# Swaps in a nanobody designed against a Cellulomonas DUF86 domain-containing protein

Target, the DUF86 domain-containing protein from Cellulomonas: MKRTTTDLADDALEHLTLIRRYVGEYGLDEEVALDAVALHLSSALDCIGKMPAADRDAACGSEWPQIRSLRNRIAHGYLWIEADVVRGVVREHLDGLEQRLVALVARPDPDV

Starting nanobody, numbered sequentially: EVQLVESGGGLVQAGGSLRLSCVASGITIEDRLMAWYRQPPGNERDWVATIYDGRTFYADSVKGRFTVSRDNAKNTLYLQMNSLEPEDTATYYCWDHKDNIWGQGTLVTVSS

Folding the sequences together gives this model.
Amino acid sequence: MKRTTTDLADDALEHLTLIRRYVGEYGLDEEVALDAVALHLSSALDCIGKMPAADRDAACGSEWPQIRSLRNRIAHGYLWIEADVVRGVVREHLDGLEQRLVALVARPDPDV
Amino acid sequence: EVQLVESGGGLVQAGGSLRLSCVASGITIEDRLMAWYRQPPGNERDWVATIYDGRTFYADSVKGRFTVSRDNAKNTLYLQMNSLEPEDTATYYCWDHKDNIWGQGTLVTVSS
């Protein structure tokens, strides 16, 4: 049984919170922290990927194919993804992704 | 048992300010996604502002005029409302996303 968009957004937001905690404690240059960040980023993107297309597009905009490709590369990816791609996503896209996920959770009628 | 209790509503002239409080019991509000909603007379409940993990998000209609914050030591969520307009007249509700708990509301009336 599939979880609701709100359930998936909650799980994704928890992963983003952990990303911020690791970045705040260790920075983006520590290899062990970066591994944890990449894992949580991949997990957050997987949650988004399970959403209905309209909700996924609200979270990601027209960039969902690129975001899915990134998630797949991270999941396979310490063989062929550069750490700089993960750093770039965290520096440049995390805030926007979080804002859009919060908007999905904070709907005008969150009970229904 | 989780309870949220709002206070600080009242009658204020347009251009004035109010600060609403929401005291939580039965939960620790630190790190929770918490929000303010409002219900204008005869209308549906509308999202106003959200605080999550130290970051804040606002509806377009209140950006620059309202500020959501929290005091973890007092377990209290605040909404500072400045430059109030008659269309801000509503019952304001505090909401805890995780447990889907609402307060009873506090009425704000803005006169022209």

All structures, and all verdicts on whether a swap helps, harms or maintains binding, are computed rather than measured.

1. T50S/N100Y ranks worse than the starting nanobody, which remains the reference. Binder T50 in CDR2 rests against target V102, while binder N100 in CDR3 has no stable contact. The design cannot be placed reliably on the target. Losing the threonine methyl group may loosen the packing, but the two swaps are not separated.

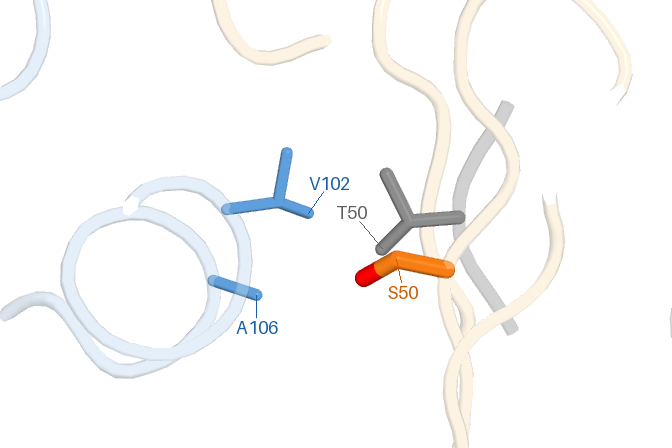
T50S near target V102 and A106, with the old side chain in gray, the new one in orange and target residues in blue. Only one of the repeated predictions is pictured each time, with dashes for its possible hydrogen bonds; the text counts only contacts that most of the models share.

2. Y52E/R55P, both in CDR2, is predicted to impair binding. Binder Y52 packs against target L13 and hydrogen-bonds to its backbone and to target T17, while binder R55 forms a salt bridge with target E98. No dependable binding mode emerges. Proline cannot keep that bridge, and glutamate may be repelled by target E14.

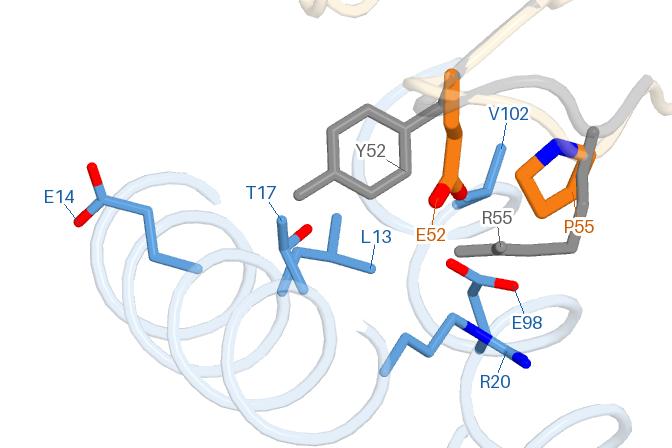
Y52E/R55P overlaid on the reference pose, with target L13, E14, T17, R20 and E98.

3. With Y52K/F57N, the design ranks worse. Binder F57 in CDR2 lies across target E98, Q99 and V102. Exchanging both aromatic rings for polar side chains probably removes useful packing surface, although the resulting complex is too uncertain to show new contacts.

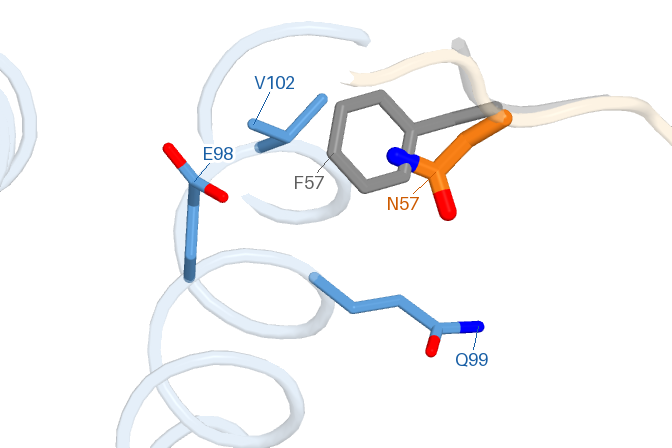
F57N overlaid on the reference pose, with target E98, Q99 and V102.

4. R55Y/H97Q ranks worse than the reference. Binder H97 in CDR3 hydrogen-bonds to target D10 and sits against target D10 and V105. The design has no well-defined placement. Tyrosine lacks the charge that pairs with target E98, and glutamine may not reproduce the fit of the histidine ring.

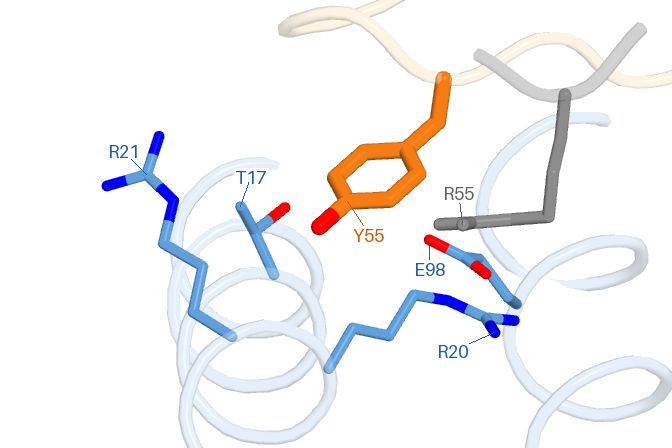
R55Y with target T17, R20, R21 and E98.

5. R55N alone is predicted to impair binding, and it leaves the nanobody's position uncertain. Binder R55 lies against the like-charged target R20, yet a neutral replacement brings no benefit. The arginine's packing and its salt bridge to target E98 apparently outweigh any repulsion.

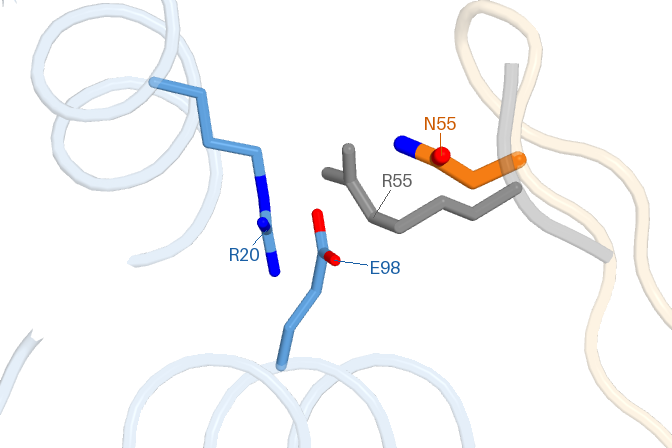
R55N beside target R20 and E98.

6. Y52R/D53E, in CDR2, ranks better and becomes the reference. Binder R52 keeps the tyrosine's contacts with target L13 and T17 and adds a salt bridge to target E14. Binder position 53 stays peripheral, grazing target T17 and R20 before the swap and T17 and R21 after it. Elsewhere, binder W95 gains packing against target P108. The new bridge is a plausible cause, though neither swap is tested alone.

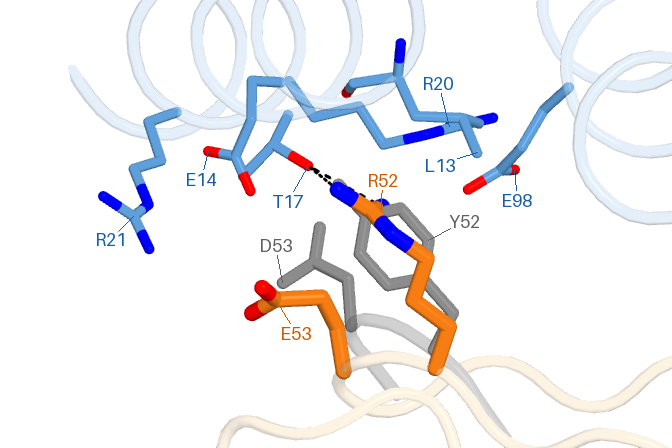
Y52R/D53E with target L13, E14, T17, R20 and R21.

7. R52S/R55Y ranks far worse. In the reference, binder R52 pairs with target E14, and binder R55 now pairs with both target D95 and E98. Neither replacement is charged, so the loss of these bridges may explain why no convincing complex is found.

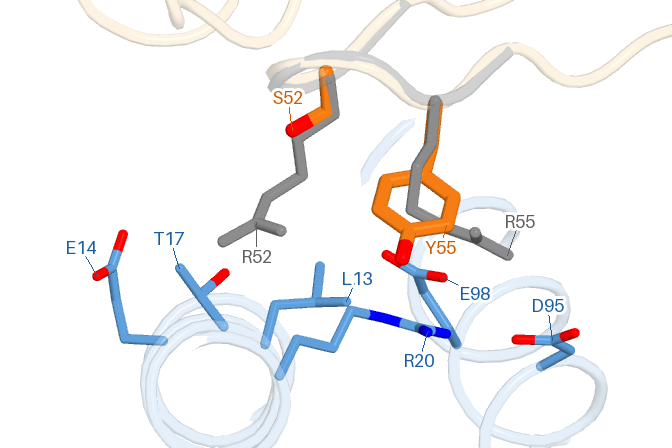
R52S/R55Y overlaid on the reference pose, with target E14, T17, R20, D95 and E98.

8. For F57Y, the prediction is impaired binding. The swap adds only a hydroxyl to the ring covering target E98, Q99 and V102, yet the binding mode becomes unclear. The site may lack room or a hydrogen-bond partner for that group.

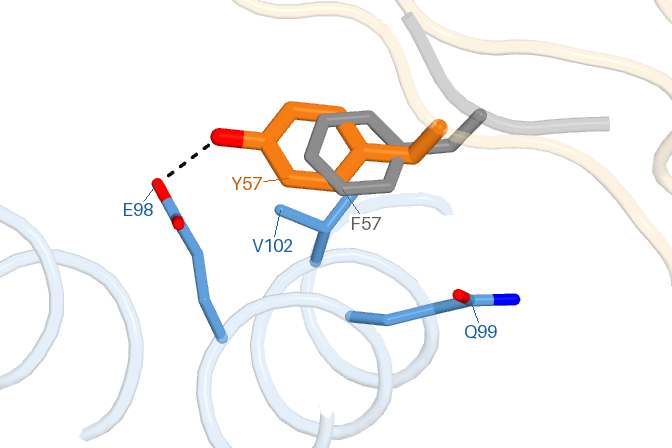
F57Y beside target E98, Q99 and V102.

9. E53H/R55K is predicted to impair binding greatly, and its contacts cannot be assigned. Binder E53 only skims the target, whereas binder R55 bridges target D95 and E98. Lysine keeps the charge but may be unable to span both carboxylates as arginine does. The histidine could also contribute.

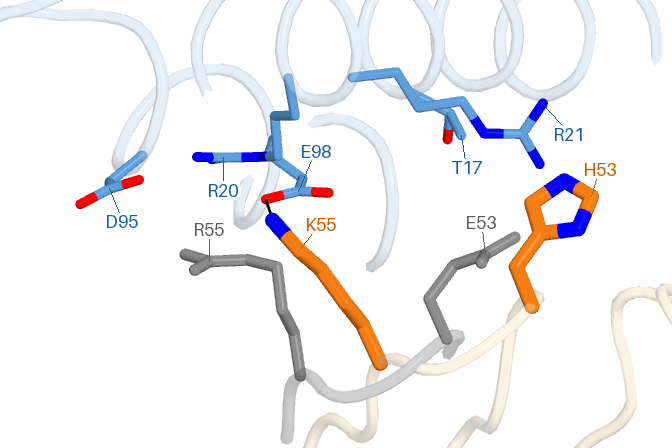
E53H/R55K with target T17, R20, R21, D95 and E98.

10. The T50Q/H97F design ranks far worse and has no trustworthy placement. Phenylalanine cannot make the hydrogen bond from binder H97 to target D10, and glutamine may be too long for the space where binder T50 meets target V102.

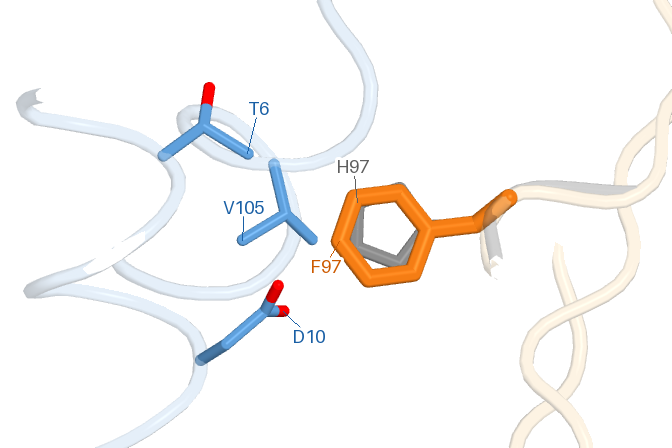
H97F overlaid on the reference pose, with target T6, D10 and V105.

11. R55K/H97Y also ranks far worse. Both swaps alter partners of acidic target residues: D95 and E98 for the arginine, and D10 for the histidine. The new geometry is unresolved, but retaining a positive charge and a hydrogen-bonding ring appears insufficient.

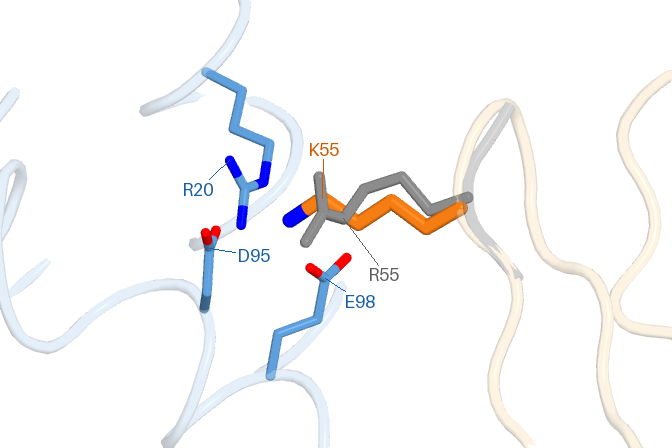
R55K overlaid on the reference pose, with target R20, D95 and E98.

12. T50S/F57L is predicted to impair binding severely. Binder T50 and F57 both touch target V102, and both replacements are smaller. No credible arrangement results, possibly because too little nonpolar surface remains to cover the valine.

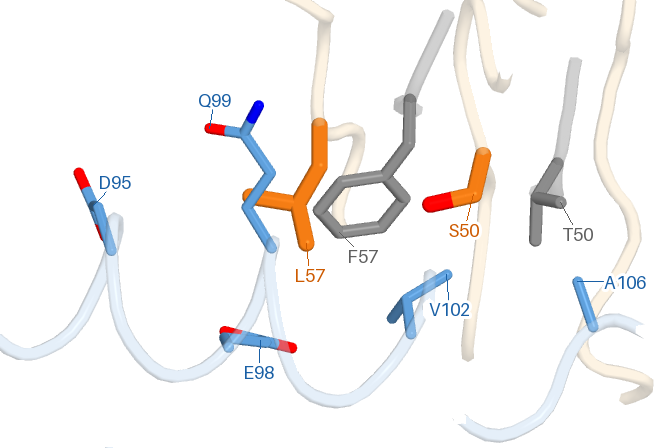
T50S/F57L with target E98, Q99, V102 and A106.

13. E30S/W95R ranks far better and is carried forward as the reference. Binder position 30 in CDR1 has no lasting contact before or after the swap. In CDR3, binder W95 packs against target A106 and P108, whereas R95 only brushes target V105, A106 and R107. Binder framework residue Y37 gains packing against target A106. Removing the bulky indole may let the framework settle closer, but the contacts explain neither the size of the gain nor each swap's share.

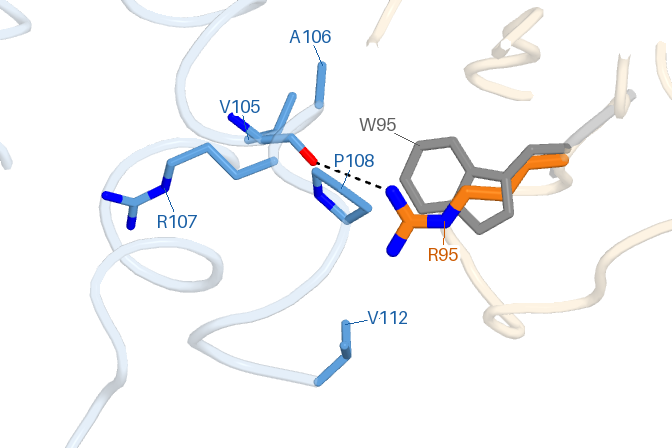
W95R with target V105, A106, R107 and P108.

14. On this reference, R55N ranks far worse and again yields no reliable complex. Asparagine is short and neutral, so it probably forfeits both the salt bridges to target D95 and E98 and the packing along target R20.

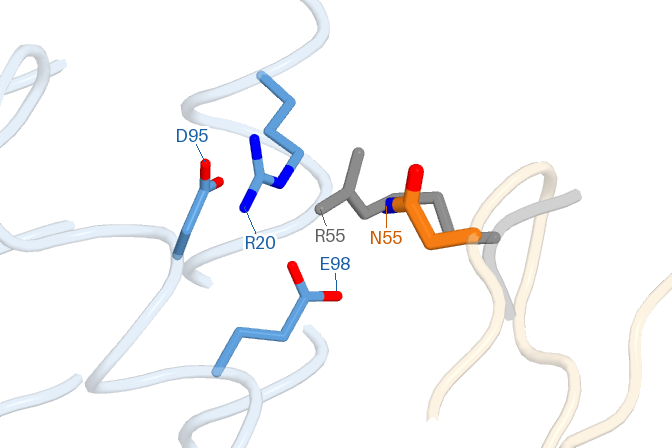
R55N beside target R20, D95 and E98.

15. F57N on its own ranks worse. Binder N57 still touches target Q99 and V102 and adds a hydrogen bond to Q99, but it loses the phenylalanine's contact with target E98. Binder framework residue W47 gains packing against target V102. These additions seem not to compensate for the ring's broad surface.

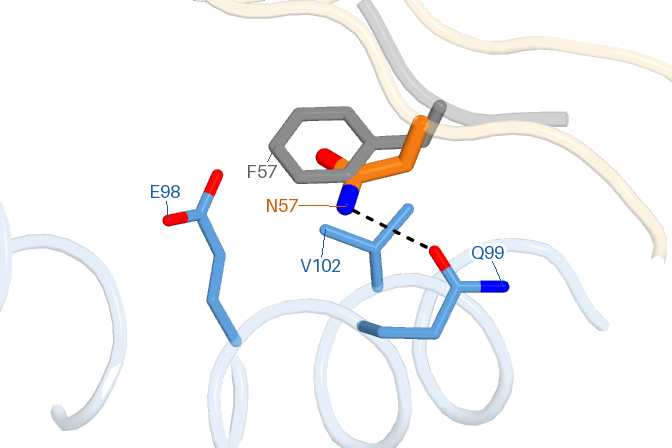
F57N beside target E98, Q99 and V102.

16. L33N, in CDR1, is predicted to improve binding, and this design becomes the reference. Both leucine and asparagine make only glancing contact with target V105, so the local contacts do not explain the result. Binder W47 gains packing against target A103, which may reflect a small shift in how the nanobody sits.

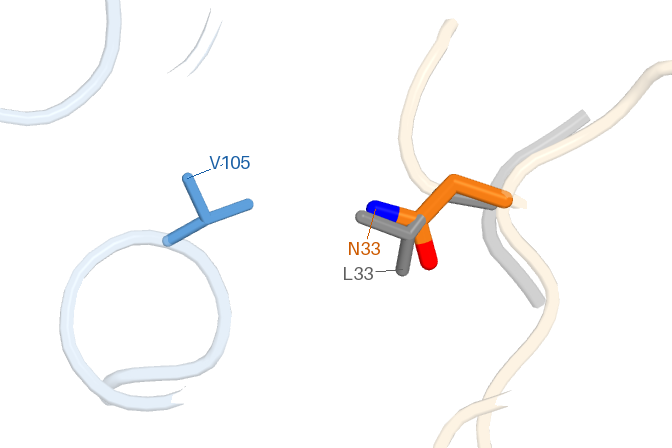
L33N beside target V105.

17. N33R/R52E ranks far worse. Binder R33 gains a salt bridge to target D10. Binder E52, however, merely grazes target T17, losing the arginine's hydrogen bonds, its packing against target L13 and its bridge to target E14. Binder E53 also loses contact with target T17 and no longer lies near target E14. The charge reversal at position 52 probably outweighs the new bridge, although the swaps are not separated.

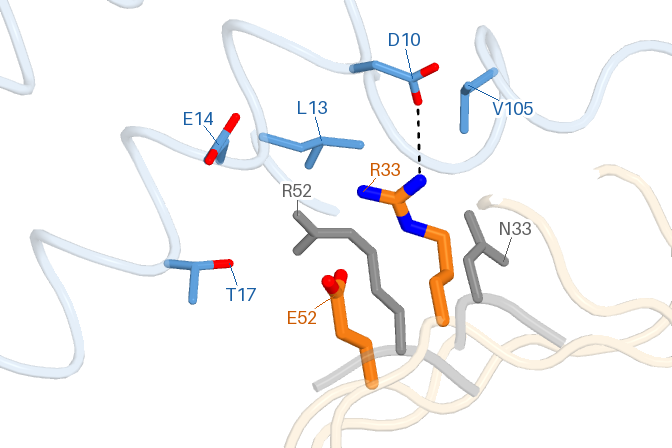
N33R/R52E with target D10, L13, E14, T17 and V105.

The best overall is design 16, which carries E30S/L33N/Y52R/D53E/W95R, ranks far better than the starting nanobody and has a confidently modelled interface.

Its sequence: EVQLVESGGGLVQAGGSLRLSCVASGITISDRNMAWYRQPPGNERDWVATIREGRTFYADSVKGRFTVSRDNAKNTLYLQMNSLEPEDTATYYCRDHKDNIWGQGTLVTVSS

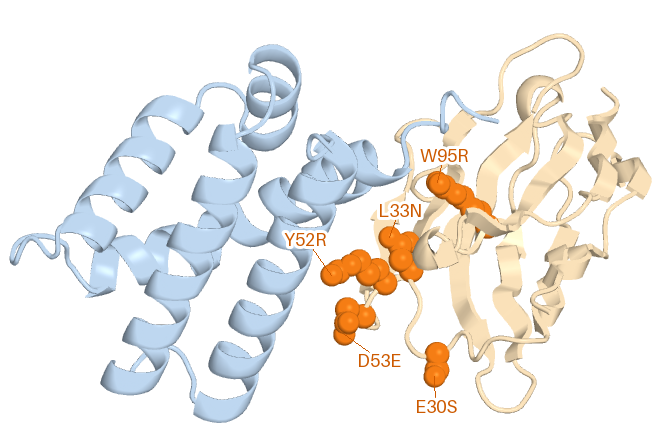
The final complex, with the target in pale blue, the binder in pale orange and side chains that differ from the start as orange spheres.

Against this target, the predictions favor a binder that pairs with the acidic residues on the helices and covers the patch around target V102. CDR2 carries much of the interface. Arginine is favored at binder position 52, facing target L13, E14 and T17, and at 55, reaching target D95 and E98. Phenylalanine at binder position 57 ranks above both tyrosine and asparagine. Binder T50 against target V102 and binder H97 against target D10 also appear worth keeping, though each is changed only alongside another swap.

Binder Y37 and W47 extend the modelled interface over target A103 and A106. The predictions also favor asparagine over leucine at binder position 33, and S30 with R95 as a pair, while binder E53 is supported only together with R52. They argue against replacing binder R55, placing an acid at position 52, or shrinking the side chains that cover target V102.